Biochemist: We are looking at a 63-residue minibinder against the DNA mismatch repair protein MutT from Citromicrobium, possibly one domain of it. MutT-type enzymes are best known for clearing oxidised nucleotides. Nothing here has been measured at the bench: the structures and the outcomes are all computed.
Target sequence: MRHLLPKPVDRFVLRIANRLRHHWRQIAKPQLHAVTVLVRDDQGRVLFIRHSYGPPGWTLPGGGIVLGEPPAEAARREIREELSLDLPDLALLATFEETVSGAPQTAHVFAGTANAQPRPDGREVVEARFFAPEGVPGQISALTRRRLAILAES
Starting binder sequence: QPVDPSALSPEGLAAYRRERRRRASAEVRETAREVFRALGLEGHLPAVLAVFEEDLRVRFPDQ

The predicted pose of the binder on its target:
Amino acid sequence: MRHLLPKPVDRFVLRIANRLRHHWRQIAKPQLHAVTVLVRDDQGRVLFIRHSYGPPGWTLPGGGIVLGEPPAEAARREIREELSLDLPDLALLATFEETVSGAPQTAHVFAGTANAQPRPDGREVVEARFFAPEGVPGQISALTRRRLAILAES
Amino acid sequence: QPVDPSALSPEGLAAYRRERRRRASAEVRETAREVFRALGLEGHLPAVLAVFEEDLRVRFPDQ
Repeated sequence: MRHLLPKPVDRFVLRIANRLRHHWRQIAKPQLHAVTVLVRDDQGRVLFIRHSYGPPGWTLPGGGIVLGEPPAEAARREIREELSLDLPDLALLATFEETVSGAPQTAHVFAGTANAQPRPDGREVVEARFFAPEGVPGQISALTRRRLAILAES
Repeated sequence: QPVDPSALSPEGLAAYRRERRRRASAEVRETAREVFRALGLEGHLPAVLAVFEEDLRVRFPDQ
């Protein structure tokens, strides 16, 4: 376990750290590099998660790429860390540019199929559920909609 | 005075971006320190900054 704090305290720390990261990005405007993973089940549903930080609502699993890390390895790492899943057949669907927190981001969108139930870490990811792409409850972000469109056309 | 990045050499542009990142980091750290002190949460500041600083270190090592 990489975190030694109780889960409610760790979620508080992550929430505040995420707010600091957002403010930093607004000022520094760095080039960001990130992955998103469209994890499907055997019924064609897509895995969505809820974070302990950032905007509320259902979003897609993923995260930032560390320096020197190939995007596919970042995708496998994020899914393993957040959800305890291994995705043997990960495929890159798209690479494109967007803006996140006022900073430019190169986005890499992968797809893979889960062979086990996701297990949220309880610290960054507090819930994970499969939904049909057209049946995600509530409002979803423009970023999420773009990635679902990429999947539909793949 | 606003800086026109298009007027900078490649080395000058890189230095400009490094300085902007350094200033952003310093501003965020100072603001966090002041807010946490005012709220009596100084005990939590090291953990919060550790998470924030680690993200910067692994993505922007010249911070």
How does the starting design sit?

Structural biologist: In the model, two binder helices lie against the target's N-terminal helical region. From helix 1, binder A24 rests on target W24, I27 and A28, while V28 covers L20, H23 and W24. From helix 2, V48 meets target V13, I16 and A17, and F52 meets L20, R21 and W24. The binder's C-terminal end adds a backbone hydrogen bond between V58 and target L67, then F60 against W24 and P30, and P61 against L67. It is a largely greasy interface with a polar rim, and target W24 is at its centre.

Biochemist: The first candidate is S25L+V48A. S25, on helix 1, hydrogen-bonds to target W24, and V48 is in the helix 2 core. Is the pair deleterious to binding of the target?

Structural biologist: Yes, it is predicted to be deleterious, so the starting design remains the incumbent. L25 loses the hydrogen bond and makes only slight contact with W24. A48 still touches I16 but no longer reaches V13 or A17. A likely reason is that alanine is too small to fill valine's place, though the pair doesn't show which substitution costs more.

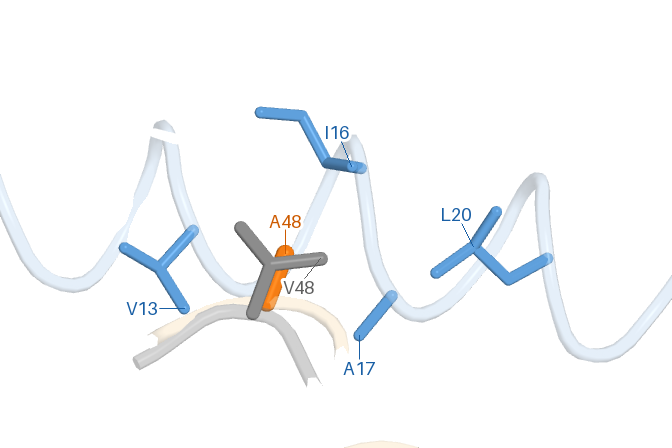
Close-up of V48A beside target residues V13, I16, A17 and L20, with the old side chain in gray, the new one in orange and the target in blue. In every panel, a dashed line is a polar contact in that particular model; some don't hold up in repeat predictions, and the text doesn't count them.

Biochemist: Next is R21G+F60G. R21 lies along target W24 from helix 1, and F60 sits on W24 and P30 from the C-terminal loop. Up, down, or flat: binding after both become glycine?

Structural biologist: Down, by prediction, and the incumbent stays. G21 only grazes W24 and A28, G60 only grazes L67, and neighbouring P61 loses its contact with L67. Glycine has no side chain to cover the tryptophan, which probably explains the loss, but the two positions can't be separated here.

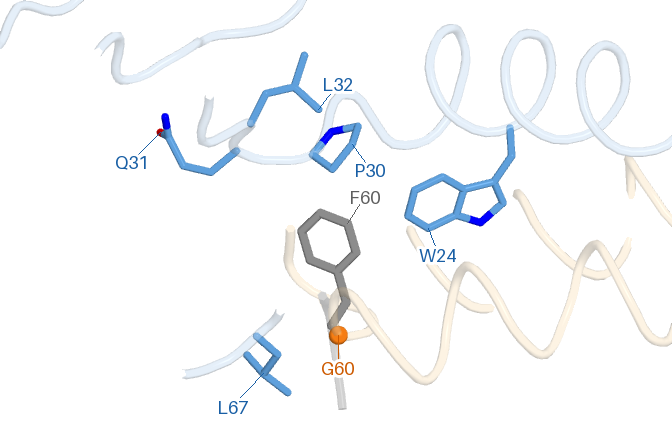
Close-up of F60G with target residues W24, P30, Q31, L32 and L67.

Biochemist: Now a single substitution, V58R. V58 is near the end of helix 2, touching target V66 and sharing a backbone hydrogen bond with L67. Comment on whether arginine favours or disfavours binding.

Structural biologist: It is predicted to favour binding, so V58R is carried forward in the new incumbent. R58 keeps both the V66 contact and the backbone hydrogen bond to L67. It also comes close to target R77, a like charge that should be mildly unhelpful. The listed contacts therefore don't explain the gain; they show only that the longer side chain is accommodated.

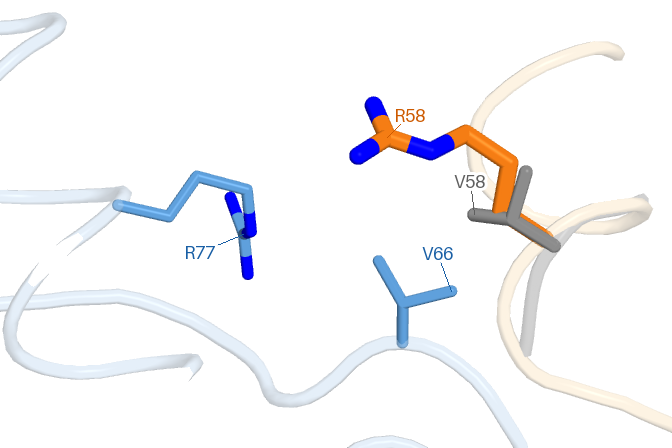
Close-up of V58R with target residues V66 and R77.

Biochemist: On that background, S25A removes the hydroxyl that hydrogen-bonds to target W24. Is it likely to strengthen binding?

Structural biologist: No, it is probably neutral, and the incumbent is unchanged. A25 makes only a light contact with W24, and the neighbouring contacts of A24 with W24 and E27 with I27 also drop out. Since the predicted outcome hardly moves, the serine hydrogen bond seems to be worth little overall.

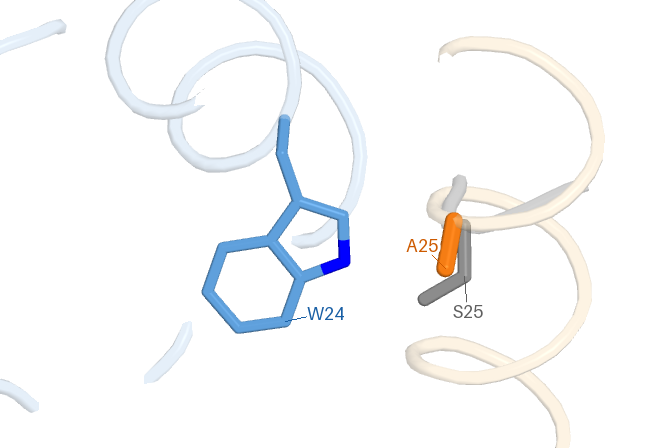
Close-up of S25A with target residue W24.

Biochemist: The next candidate combines S25A with L56V and Q63A. L56 lies on target W24 from helix 2, and Q63, the last residue, has no lasting contact. Is this trio deleterious to binding?

Structural biologist: Yes, deleterious in the model, and the incumbent holds. V56 still touches W24, A63 has no more contact than Q63 had, and A24 again loses W24. Because S25A alone was neutral, suspicion shifts to the other two. The shorter side chain of V56 may cover W24 less well, but that is only an inference.

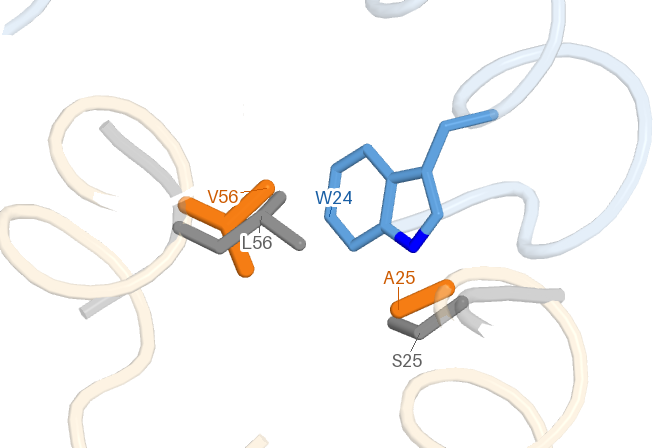
Close-up of L56V and S25A with target residue W24.

Biochemist: Consider R17Q+A24G+V35N, all on helix 1. Only A24 contacts the target, at W24, I27 and A28. Up, down, or flat?

Structural biologist: Down, and by a large predicted margin, so the incumbent stays. G24 retains only faint contact with W24 and I27 and loses A28. Neither Q17 nor N35 touches the target. Glycine also loosens helices, so A24G is a plausible culprit, yet the other two substitutions can't be cleared.

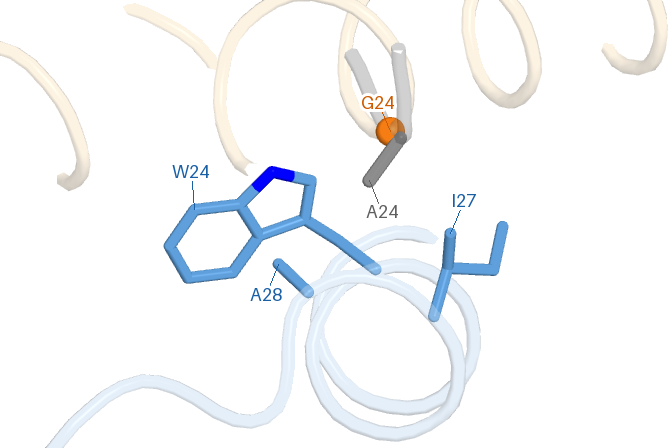
Close-up of A24G with target residues W24, I27 and A28.

Biochemist: T31Q+E54R changes two residues with no steady target contact, one on each helix. Does the pair favour or disfavour binding?

Structural biologist: It does neither, by prediction, and the incumbent is kept. Q31 gains a hydrogen bond to target H23, while R54 still touches nothing on the target. A new polar contact at the rim may simply be offset by the cost of stripping water from it.

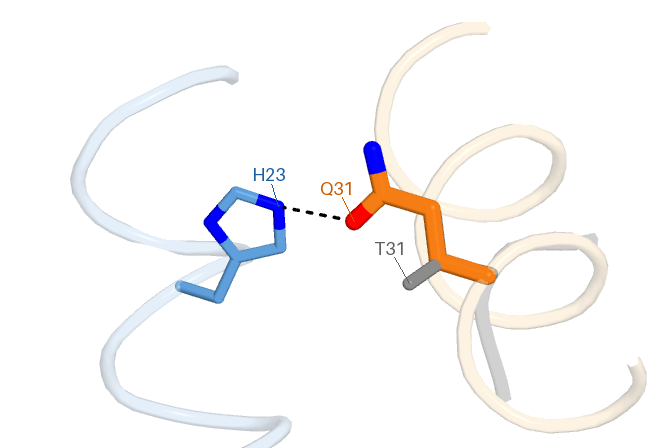
Close-up of T31Q with target residue H23.

Biochemist: F36M+D55N comes next. F36, at the end of helix 1, lies against target I16; D55, on helix 2, just brushes R21. Is the pair likely to strengthen binding?

Structural biologist: No, it probably weakens it severely, and the incumbent remains. The prediction no longer settles on a trustworthy placement for this binder, so there are no new contacts to interpret. D55N does remove a negative charge near target R21, but the contacts can't say which substitution does the harm.

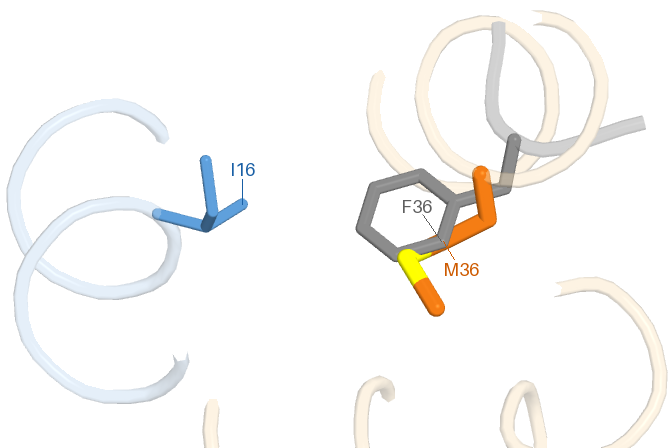
Close-up of F36M, with the variant laid onto the earlier design's pose, beside target residue I16.

Biochemist: A24E+R58E+R59Y puts acid at the helix 1 contact with W24, I27 and A28, reverses the charge at 58, and replaces R59, which sits on target G64 near R25. Is this deleterious?

Structural biologist: Yes, strongly so in the prediction, and the incumbent stands. Again the model gives no dependable binding position. Burying a charged glutamate among W24, I27 and A28 is a likely problem, but with three substitutions at once the blame can't be assigned.

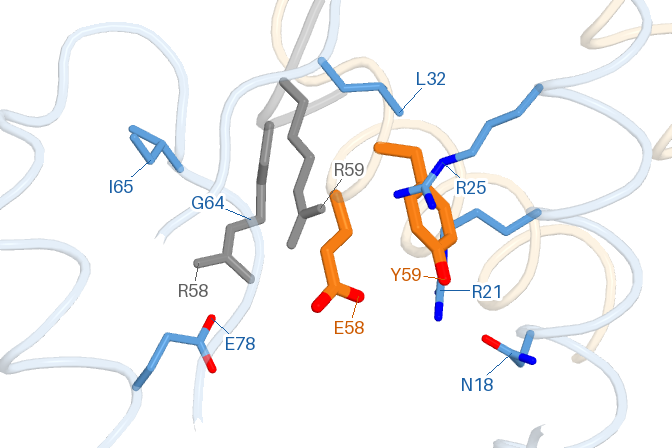
Close-up of R58E and R59Y, with the variant laid onto the earlier design's pose, near target residues including R25, G64 and E78.

Biochemist: A24Q+F52D+L56K places three polar side chains where A24, F52 and L56 all meet target W24. Up, down, or flat?

Structural biologist: Down, far down as computed, with no change of incumbent. The binder moves to a different place on the target: Q24 hydrogen-bonds to the backbone of D89, D52 lies by R146 and K56 by T99. The inference is that polar and charged groups suit the greasy surface around W24 poorly, though the three effects aren't separated.

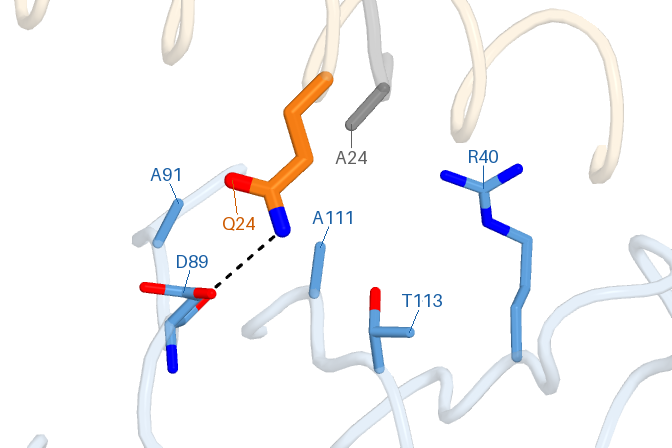
Close-up of A24Q, with the old binder laid onto the new pose, near target residues including R40 and D89.

Biochemist: A24I+E27A+A47L goes the other way, towards more grease. A24 and E27 both touch target I27 from helix 1, and A47 touches V13 from helix 2. Does the trio favour or disfavour binding?

Structural biologist: It is predicted to disfavour binding heavily, and the incumbent is retained. The model finds no reliable placement. Isoleucine and leucine are both bulkier than alanine, so crowding at 24 or 47 is a reasonable guess, but there are no contacts to confirm it.

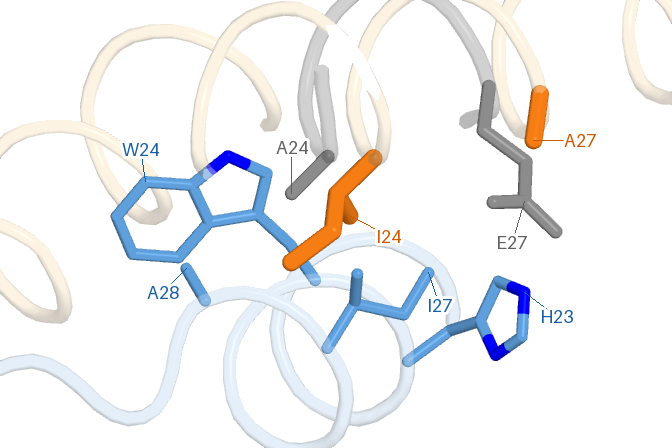
Close-up of A24I and E27A, with the variant laid onto the earlier design's pose, near target residues H23, W24, I27 and A28.

Biochemist: S25A returns, now with H44Y and A50E. H44 touches target F12 from helix 2, and A50 has no steady contact. Is the combination likely to strengthen binding?

Structural biologist: Yes, likely, according to the prediction, and all three substitutions enter the new incumbent. Y44 keeps F12 and adds V9, while E50 stays clear of the target. The contacts lost around position 25 are the same ones S25A lost alone, when it was neutral. The gain therefore points to H44Y, A50E or both; a larger aromatic ring against F12 and V9 is one plausible source.

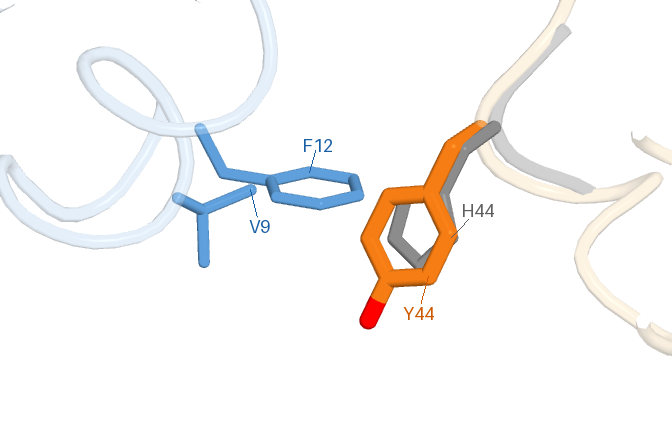
Close-up of H44Y with target residues V9 and F12.

Biochemist: From there, F36L+E53D. F36 still lies against target I16, and E53, on helix 2, touches nothing steadily. Is the pair deleterious?

Structural biologist: No, it is advantageous in the prediction, and both substitutions are carried forward. Oddly, the contacts thin out: L36 only skims I16, and V48 no longer reaches L20. D53 gains nothing at the target. So the interface doesn't explain the improvement, and neither substitution can claim it.

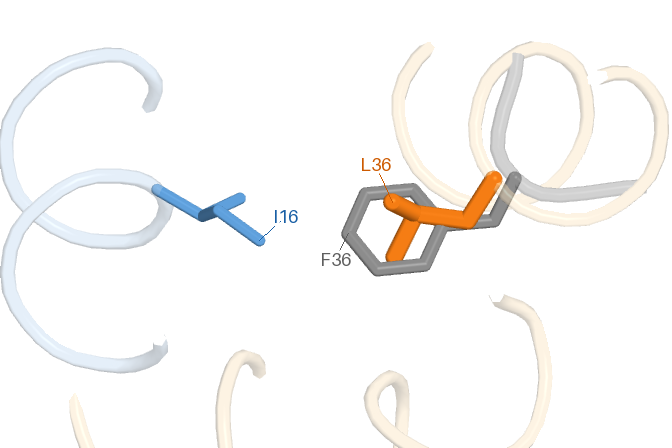
Close-up of F36L with target residue I16.

Biochemist: V28K+F60W alters two neighbours of target W24. V28 covers L20, H23 and W24; F60 covers W24 and P30. Up, down, or flat?

Structural biologist: Down, by a wide predicted margin, and the incumbent is unchanged. The binder relocates, with K28 forming a salt bridge to target E153 and W60 losing steady contact altogether. Lysine's charge probably fits badly against L20 and W24, but F60W came with it, so this candidate alone doesn't settle the matter.

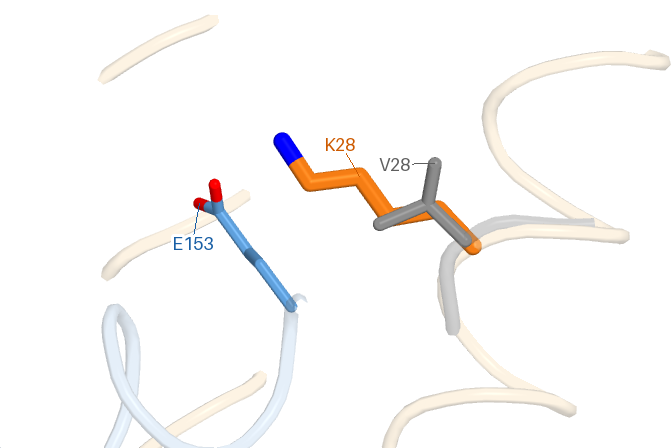
Close-up of V28K, with the old binder laid onto the new pose, beside target residue E153.

Biochemist: P61W is a single substitution in the C-terminal loop, where P61 rests on target L67. Does it favour or disfavour binding?

Structural biologist: It strongly disfavours binding in the prediction, and the incumbent stays. No trustworthy placement survives. Tryptophan is far larger than proline and lacks its rigidity, so a poor fit beside L67 is the likeliest reading. Here, at least, the effect belongs to one substitution.

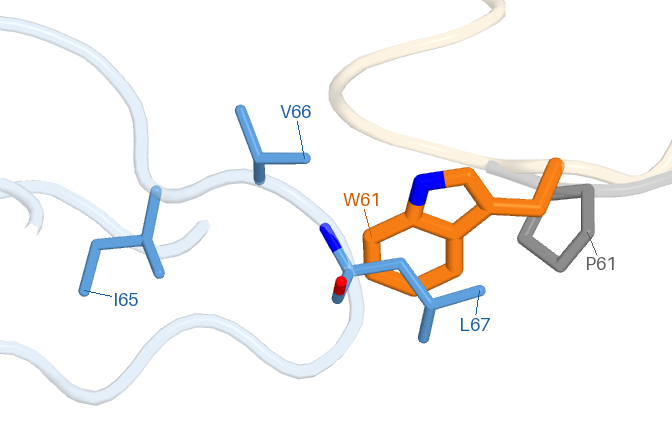
Close-up of P61W with target residues I65, V66 and L67.

Biochemist: L41E+F52Y+Q63L: L41 grazes target F12, F52 covers L20, R21 and W24, and Q63 is free. Is this likely to strengthen binding?

Structural biologist: No, it probably weakens it greatly, and the incumbent remains. Y52 keeps L20 but loses R21 and W24. E41 now sits against F12 and L63 reaches W24, yet these added contacts don't rescue the candidate. Tyrosine's hydroxyl may be unwelcome in a greasy spot, and so may a charge beside F12; the trio can't tell us which matters more.

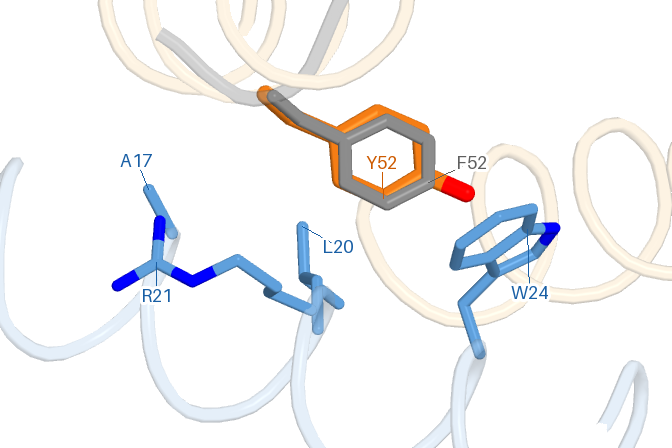
Close-up of F52Y with target residues A17, L20, R21 and W24.

Biochemist: F60W has appeared only alongside V28K. Taken alone, with F60 on target W24 and P30, is it deleterious?

Structural biologist: No, it is neutral by prediction, so the incumbent keeps F60. W60 holds W24 and P30 and adds L32. One large aromatic seems to replace another without net benefit. It also suggests that V28K was the main problem in the earlier pair.

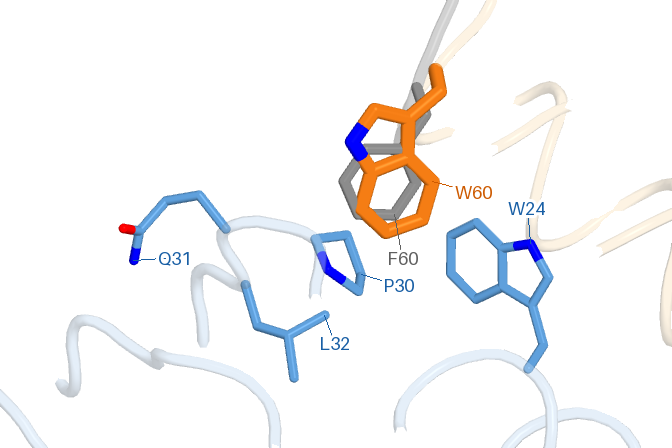
Close-up of F60W with target residues W24, P30, Q31 and L32.

Biochemist: Which design comes out best overall, and what does it carry?

Structural biologist: The best is the incumbent set by F36L+E53D. It carries S25A, F36L, H44Y, A50E, E53D and V58R, and is predicted to be far better than the starting design, with a confidently modelled interface.
Final binder sequence: QPVDPSALSPEGLAAYRRERRRRAAAEVRETAREVLRALGLEGYLPAVLEVFDEDLRRRFPDQ

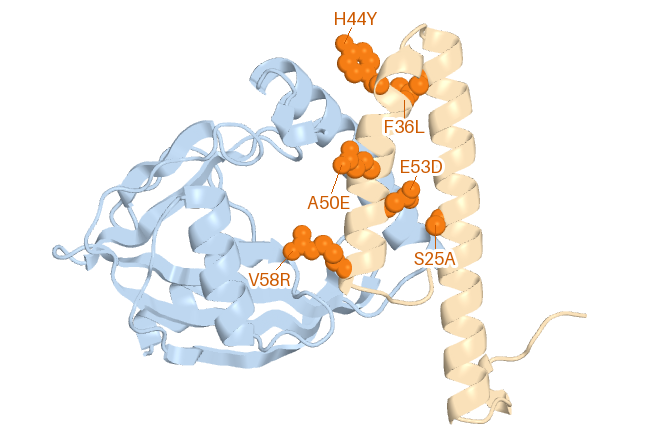
The whole final complex, with the target in pale blue, the binder in pale orange and the side chains that differ from the start as orange spheres.

Biochemist: So what does this target want from a binder?

Structural biologist: The predictions favour a snug, greasy match to the helical surface around target L20 and W24. On helix 1, position 24 is best left as alanine: glycine, glutamate, glutamine and isoleucine all appeared in candidates that fell badly, though always with other substitutions. V28 should stay greasy, since lysine is the probable cause of one large loss. Position 25 tolerates alanine.

On helix 2, F52 and L56 are best kept, because every candidate that changed them did worse, again in combination. V48 and A47 look well sized for target V13 and its neighbours, with the same doubt. Tyrosine at 44 is a promising partner for F12 and V9, though A50E may share the credit.

At the C-terminal end, position 60 wants a large aromatic, phenylalanine or tryptophan, and P61 should be left alone. Arginine at 58 is the clearest single gain, even though its contacts don't say why. Position 36 is unsettled: leucine came with a gain and methionine with a large loss, each alongside another substitution.

What to avoid is charge or polarity pushed against W24, glycine where a side chain covers it, and extra bulk where the fit is already close. More contacts don't guarantee a better prediction, either: Q31 and W60 each added one and gained nothing.